How does a nanobody hold on to a surface rich in charge? This site on the transcriptional regulator MraZ, from a Deltaproteobacteria bacterium, combines strands, a glutamate-rich helix and loops bearing opposite charges. A binder must make up for the water it strips from these polar groups. All structures and outcomes here are model predictions, and none comes from an experiment.

Target: MGNPAPANGMFRGNFEHVVDDKGRVAIPARFREALSGLHEERLVVTKFGHRGRRCLDAYPLGTWRRFERRILSKNRFHQRVIAFSNYYVGGAQECQLDGQGRILIPDDLRKYARLGRAAMFAGDIDKFRIWNTETWQEVFEKDEHFVLDNPELLAELEL

Starting nanobody: QVQLQESGGGLVQAGGSLRLSCAASGSTFSRLDMGWYRQAPGKQRELLASIRSDGITEYADSVKDRFTISRDNAKNTVYLQINSLKPEDTAVYYCNSKDTSPDGYVQRYWGQGTQVTVSS

Predicted starting complex, target first:
């Protein structure tokens, strides 16, 4: 019997999941399948933002380590590298999947992204994002309008 | 799978009231969280009020003094009483249900909406 066609190690789809009172949230089943294909039970979660709205980036640990190696190859005395590292790398926190497929999102990251009783998981190919659900809806509507209002966008991106 | 049908909209003068209803079918209503949203032309859809399966309610600040959400589990229906209506309340009003699986996955269902028009 062949495996279903989800690409191992790739995160696709949007899924809303509840966040419990302690800040635990189940990782979507499709994303747990991707993590299993990578043999990963640890995520690295950090701050991110788009359109001035805050969210979280979540990486499988191995993917995060490859990103860290790229940062190490840059001129780490350069002001732009220092600033980016303080924001993105210094605030990153490792989260372990528990036996129920949940992670605990640290309190400072939940506050940064303004997570409430629910979060939207948005796949981003080799990582995913975690959004406040209402914020995600607002951001997606703006992104949708931008894409629909720019019919030559795919050609401009060479897609 | 949940099916939702709104009713009770219409034309009303400013200062008036309406009672919106949303009938649900296709699942066990008593476990659903229910909510009311509205969308005016050219605006984003806005959450107005929600009522959890355990009866806890929440309201948007913009409407909390004028709108009341309630549910009747025996009739599989959620209501929104909308009082002291203003022309700015003119919109299509949507019912929403939220069904949460044991692993925390949230499935949302929407009705087709009911128009509320408030004349000055």
């Amino acid at each position: 019997m062949g495996n279903p066609a989800p690409a191992n190690g790739m995160f696709r789809g949007n899924f809303e999941h509840v966040v419990d009172d302690k800040g635990r949230v189940a990782i979507p089943a499709r994303f747990r399948e991707a993590l299993s294909g990578l043999h990963e039970e640890r995520l690295v979660v950090t701050k991110f933002g788009h359109r001035g709205r805050r969210c979280l980036d979540a990486y499988p640990l191995g993917t995060w380590r490859r990103f860290e190696r790229r940062i190490l190859s840059k001129n780490r005395f350069h002001q732009r590298v220092i600033a980016f590292s303080n924001y993105y790398v210094g605030g990153a926190q490792e989260c372990q999947l528990d036996g129920q497929g949940r992670i605990l999102i640290p309190d400072d990251l939940r506050k940064y992204a303004r997570l409430g009783r629910a979060a939207m998981f948005a796949g981003d190919i080799d990582k995913f994002r975690i959004w406040n659900t209402e914020t995600w809806q607002e951001v997606f509507e703006k992104d949708e309008h931008f894409v629909l209002d720019n019919p030559e966008l795919l050609a401009e991106l060479e897609l | 799978q949940v099916q939702l049908q709104e009713s009770g909209g219409g034309l009303v003068q400013a200062g008036g009231s309406l009672r919106l209803s949303c009938a649900a079918s296709g699942s066990t209503f008593s476990r659903l969280d229910m909510g009311w949203y509205r969308q005016a032309p050219g605006k984003q859809r806005e959450l107005l009020a929600s009522i959890r399966s355990d009866g806890i309610t929440e309201y948007a600040d913009s409407v909390k003094d004028r709108f009341t959400i309630s549910r009747d589990n025996a009739k599989n229906t959620v209501y929104l009483q909308i009082n002291s209506l203003k022309p700015e309340d003119t919109a299509v009003y949507y019912c929403n249900s939220k069904d949460t699986s044991p692993d925390g996955y949230v499935q949302r269902y929407w009705g087709q909406g009911t128009q509320v028009t408030v004349s000055s």

Numbering is sequential along each chain, with no antibody scheme. Mutations are always in the binder, and each candidate is built on and compared with the running best, initially the starting nanobody.

## Candidate 1

Problem: What does R108L do in CDR3?

Solution: Predicted affinity falls sharply. R108 forms a salt bridge with target E16, which leucine cannot make. The mutant has no reliable pose, suggesting that this charge pair helps anchor the loop.

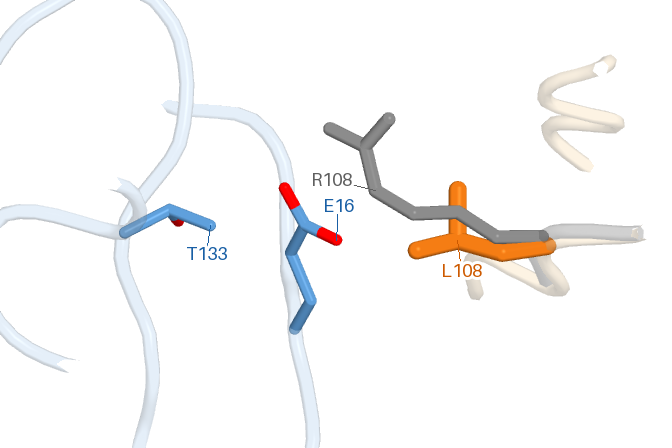
R108L overlaid on the earlier pose near target E16 and T133, with the old side chain gray, the new orange and target residues blue. The close-ups each come from a single predicted structure, whose polar contacts are dashed; only those that persist from model to model count as bonds in the text.

## Candidate 2

Problem: How does D54N fare in CDR2?

Solution: Predicted affinity is essentially unchanged. Neither side chain keeps a steady hold on the target, so removing the charge seems to matter little. The running best stays.

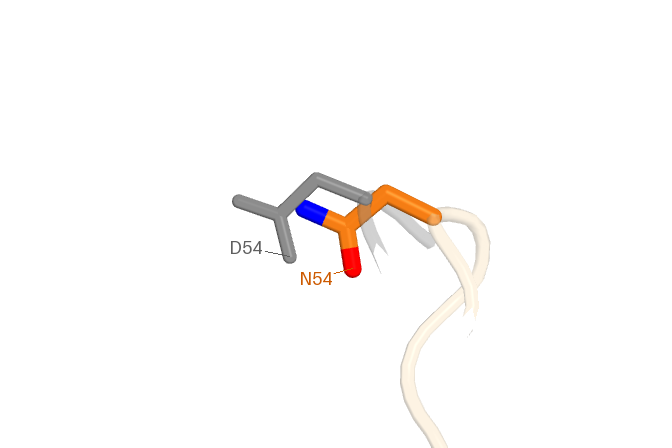
D54N, with no target residue close enough to draw.

## Candidate 3

Problem: What follows from G104L in CDR3?

Solution: The modelled interface deteriorates badly. G104 shares a backbone hydrogen bond with target V18, and the mutant cannot be placed confidently. A side chain may crowd the strand or disfavor a bend that glycine allows.

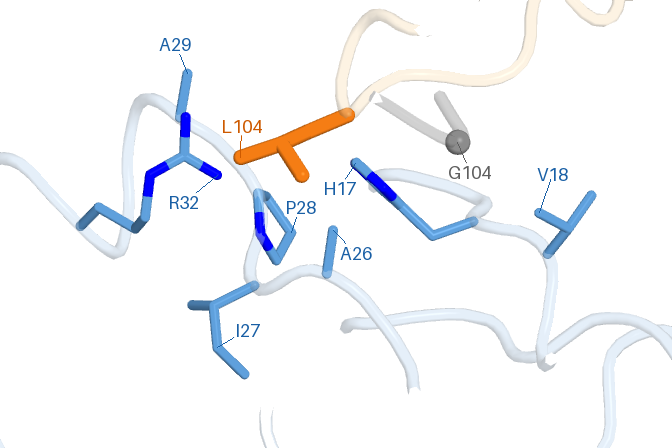
G104L overlaid on the earlier pose near target H17, V18 and A26.

## Candidate 4

Problem: Does M34L in CDR1 matter?

Solution: The predicted effect is neutral. Both hydrophobic residues lack lasting target contacts, and the mutation is not kept.

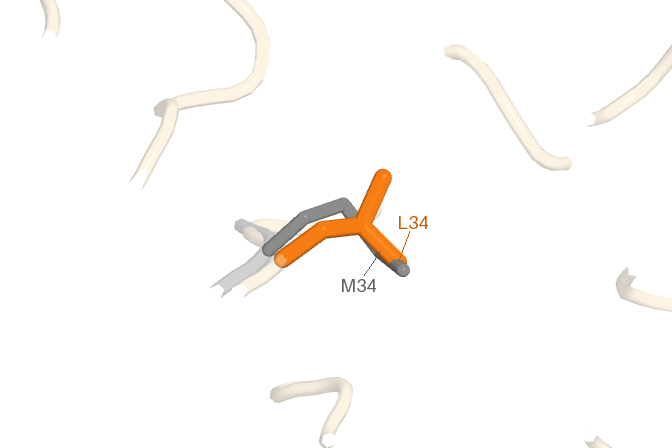
M34L, with no target residue in drawing range.

## Candidate 5

Problem: What do K98Y, Y105T and V106K do together in CDR3?

Solution: They are predicted to weaken binding greatly, leaving the pose uncertain. K98 has no steady partner, but Y105 lies against target F15 and H17, hydrogen-bonding to H17 through the backbone. V106 pairs backbones with target E16 and rests on E16 and H17. Changing both may disturb this pairing, though no single mutation can be blamed.

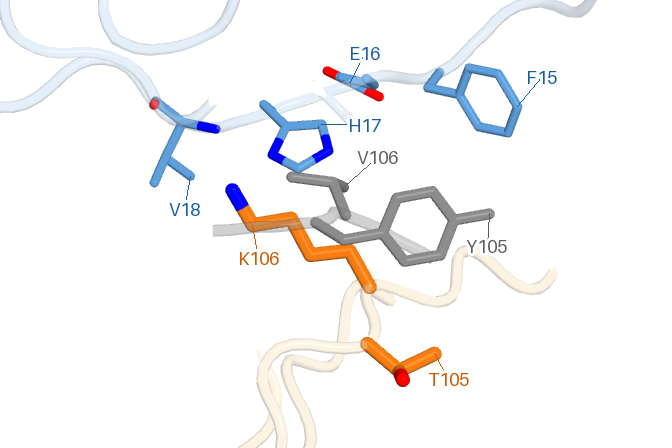
Y105T and V106K overlaid on the earlier pose beside target F15 to V18.

## Candidate 6

Problem: What about V106A alone?

Solution: Predicted affinity is far lower, and no dependable pose emerges. Alanine could keep the backbone bond to target E16 but offers less surface to E16 and H17. This version of the binder may need valine's extra packing.

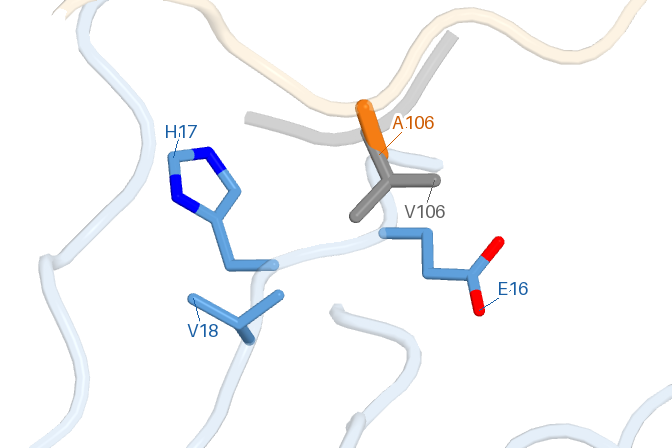
V106A overlaid on the earlier pose beside target E16, H17 and V18.

## Candidate 7

Problem: How does R52G in CDR2 combine with V106D and R108Q?

Solution: The predicted effect is strongly negative, with no settled pose. Removing R52 could ease repulsion from target R117. However, the other mutations put an acid beside target E16 and remove its salt-bridge partner, plausibly outweighing any relief.

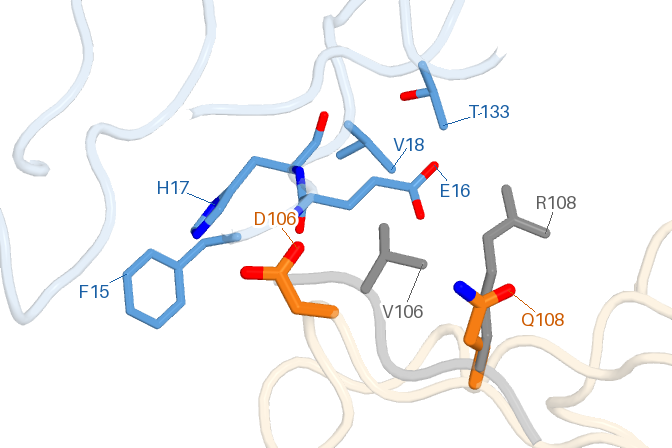
V106D and R108Q overlaid on the earlier pose near target E16, H17 and T133.

## Candidate 8

Problem: What happens with R52N plus D103E and G104D in CDR3?

Solution: Predicted affinity drops steeply, and the placement is unreliable. R52 sits near target R117, while D103 only grazes target H17, A26 and R32. Losing glycine opposite target V18 is a suspect, given candidate 3, but is not isolated here.

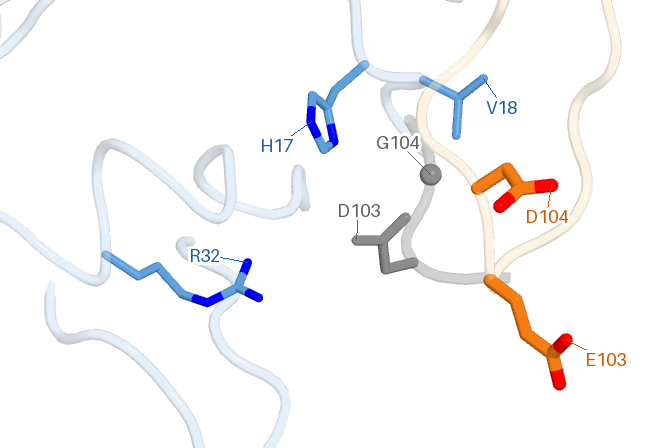
G104D and D103E overlaid on the earlier pose near target H17, V18 and R32.

## Candidate 9

Problem: How do T100V, S101Q and Y105S change matters in CDR3?

Solution: The modelled interface improves, and this becomes the running best. V100 meets target V18 as threonine did, now with a wholly nonpolar side chain. Position 101 still has no steady partner. S105 rests on target H17 but loses tyrosine's F15 contact and the backbone bond to H17.

Elsewhere, binder D33 gains a salt bridge with target R117, and binder Y37 packs against and hydrogen-bonds to target E134. The nanobody may have settled differently, but the mutations share the credit.

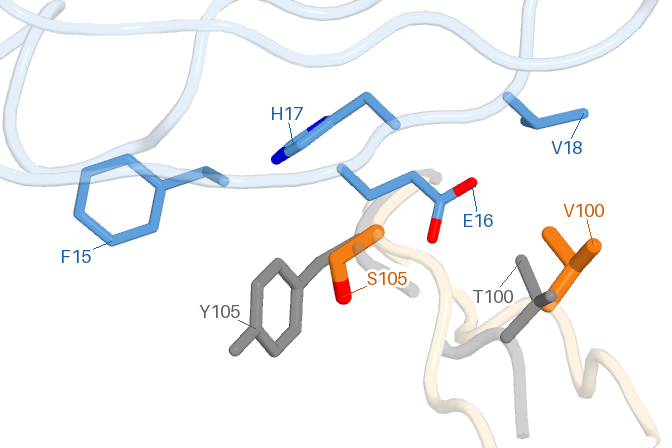
Y105S and T100V beside target F15 to V18.

## Candidate 10

Problem: What comes of V100T, G104H and S105L?

Solution: Predicted affinity is much lower, without a trustworthy pose. The residues facing target V18 and H17 change together. Threonine at 100 is compatible with the starting pose, so added bulk at 104 or 105 seems the likelier cause.

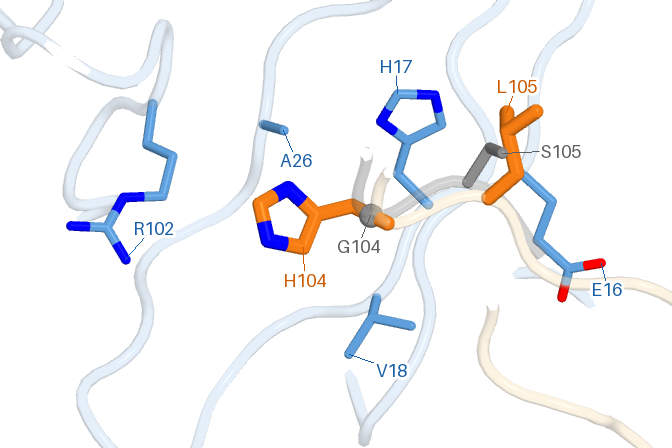
G104H and S105L near target H17, V18 and A26.

## Candidate 11

Problem: And D103E with S105R and V106G?

Solution: The modelled interface deteriorates severely, and its geometry is uncertain. D103 only brushes the target, whereas S105 contacts target H17 and V106 now covers E16, H17 and V18. Arginine may crowd this strand, while glycine removes packing and could loosen the loop.

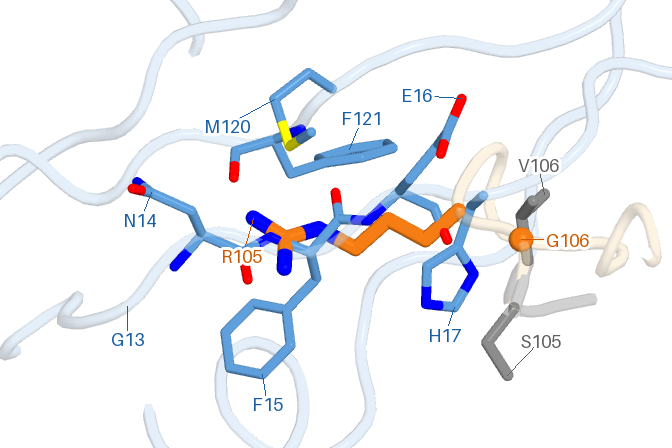
V106G and S105R overlaid on the earlier pose near target F15, E16 and H17.

## Candidate 12

Problem: What is the effect of K98A, V100L and R108H?

Solution: The combination is predicted to weaken binding substantially and yields no firm pose. K98 skims target E16 and A118, and V100 meets target V18. R108 now bridges both target E16 and E134, a role that shorter, mostly neutral histidine probably cannot fill, though the other mutations may contribute.

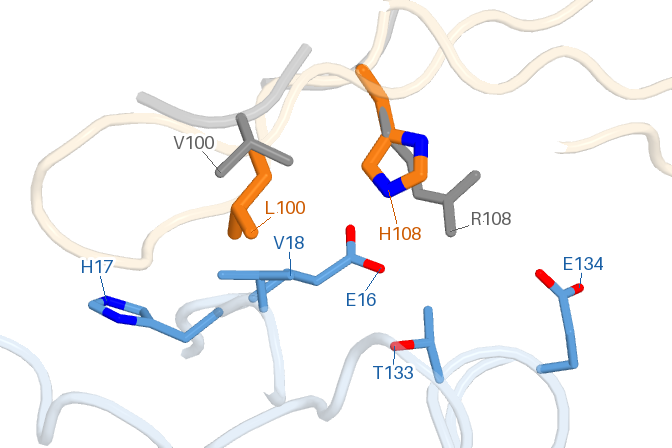
R108H and V100L overlaid on the earlier pose near target E16, V18 and E134.

## Candidate 13

Problem: How do R52L, V100S and R108N perform?

Solution: Predicted affinity falls a long way, and the pose is unresolved. R52 packs against target R117 despite their like charges. Serine offers target V18 less nonpolar surface, and asparagine cannot replace the salt bridges of R108. Any of these changes could matter.

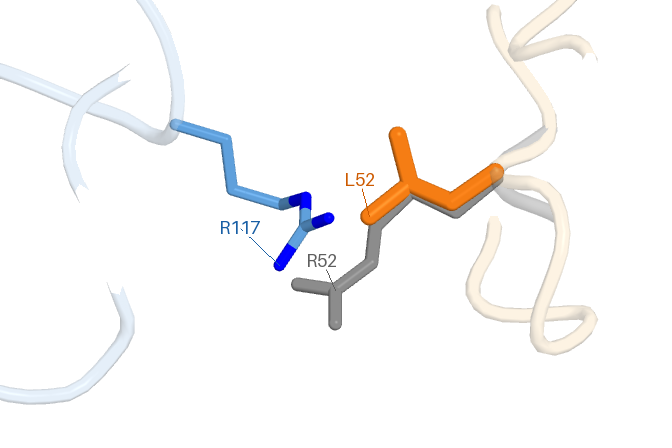
R52L overlaid on the earlier pose beside target R117.

## Candidate 14

Problem: What does V106A do on the current running best?

Solution: Predicted affinity holds about level, so the running best stays. A106 keeps the backbone bond and packing with target E16 but gives up H17 and V18. Binder D54 also comes near the like-charged target D21. The contrast with candidate 6 suggests that the contacts gained in candidate 9 make valine dispensable.

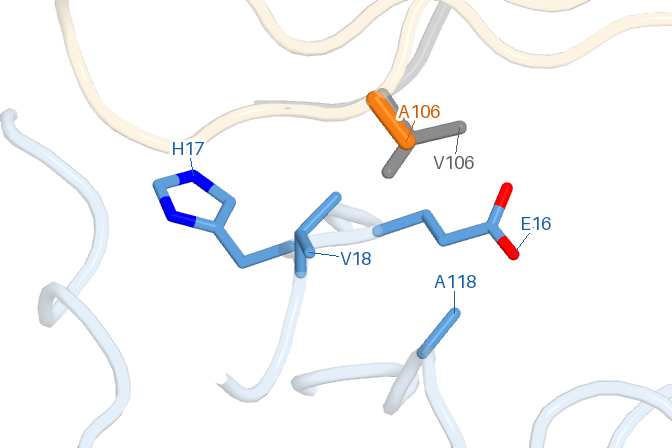
V106A beside target E16, H17, V18 and A118.

## Candidate 15

Problem: What if D54N and K98M accompany V106A?

Solution: Predicted affinity rises greatly, and all three are carried forward. Where lysine made only glancing contact, M98 packs against target V18, R117 and A118. An uncharged, flexible chain plausibly suits these nonpolar groups and the neighboring positive charge. N54 lightly touches target D21, presumably avoiding the repulsion seen in candidate 14, and A106 retains target E16.

The gain comes despite losing binder Q44's hydrogen bond to target E141 and R108's salt bridge to target E134. K98M is an appealing explanation, but it is never tested alone.

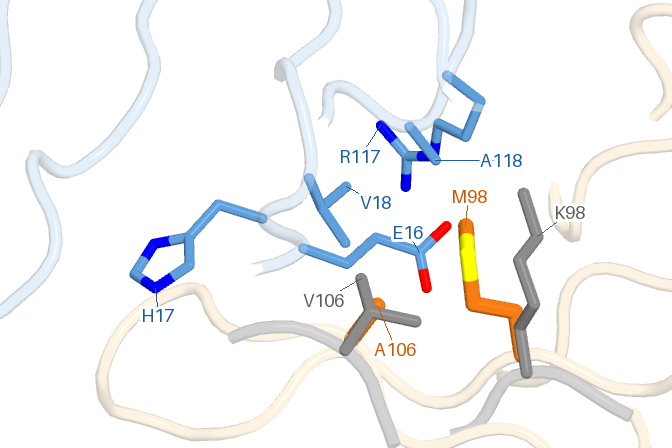
V106A and K98M near target E16, V18, R117 and A118.

## Candidate 16

Problem: What does S53P do in CDR2?

Solution: The predicted effect is positive, and the mutation is kept. Serine has no steady contact, and proline only grazes target R117. However, binder D33 now also packs against R117, and Q44 regains its hydrogen bond to target E141. Proline may help indirectly by stiffening CDR2.

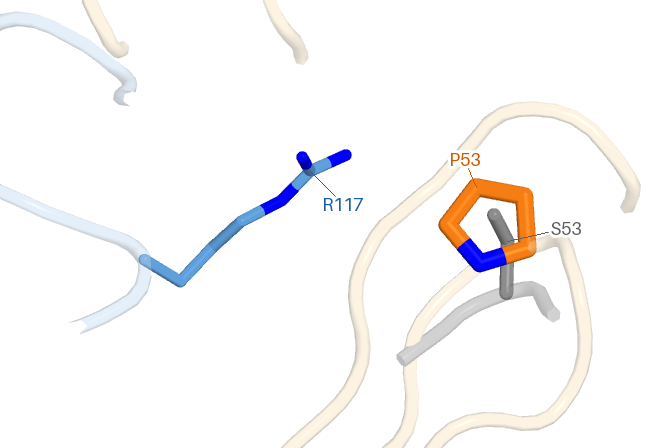
S53P beside target R117.

## What the target wants

Candidate 16 is the best overall, with a confidently modelled interface and far higher predicted affinity than the start. It carries S53P, D54N, K98M, T100V, S101Q, Y105S and V106A.

Final nanobody: QVQLQESGGGLVQAGGSLRLSCAASGSTFSRLDMGWYRQAPGKQRELLASIRPNGITEYADSVKDRFTISRDNAKNTVYLQINSLKPEDTAVYYCNSMDVQPDGSAQRYWGQGTQVTVSS

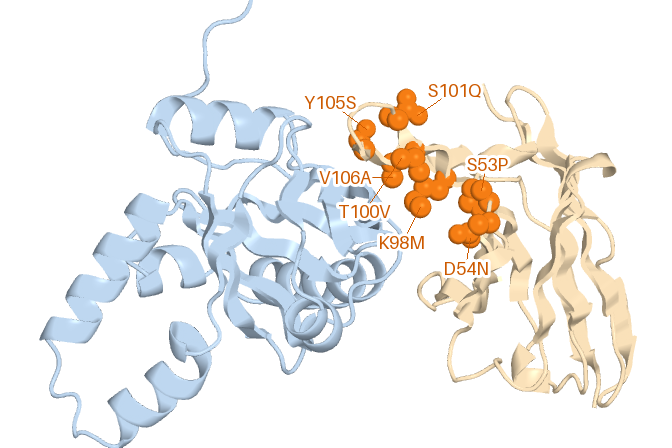
The final complex, with the target pale blue, the binder pale orange and side chains that differ from the start as orange spheres.

The predictions favor a CDR3 that pairs backbones with the target strand, G104 with V18 and A106 with E16, while R108 supplies a salt bridge to E16. Nonpolar M98 and V100 cover target V18, and small S105 rests on target H17.

Around this core, the favored design offers acidic D33 to target R117. Target D21 receives a hydrogen bond from neutral N54 and a salt bridge from R52, with rigid P53 between them. In the framework, Y37 and L47 meet target E134, and Q44 hydrogen-bonds to target E141.

The predictions argue most clearly against replacing G104 or R108, since every candidate that does so fares far worse. Combinations placing a charge or glycine at 106 also fare poorly, and alanine there is tolerated only once other contacts are in place.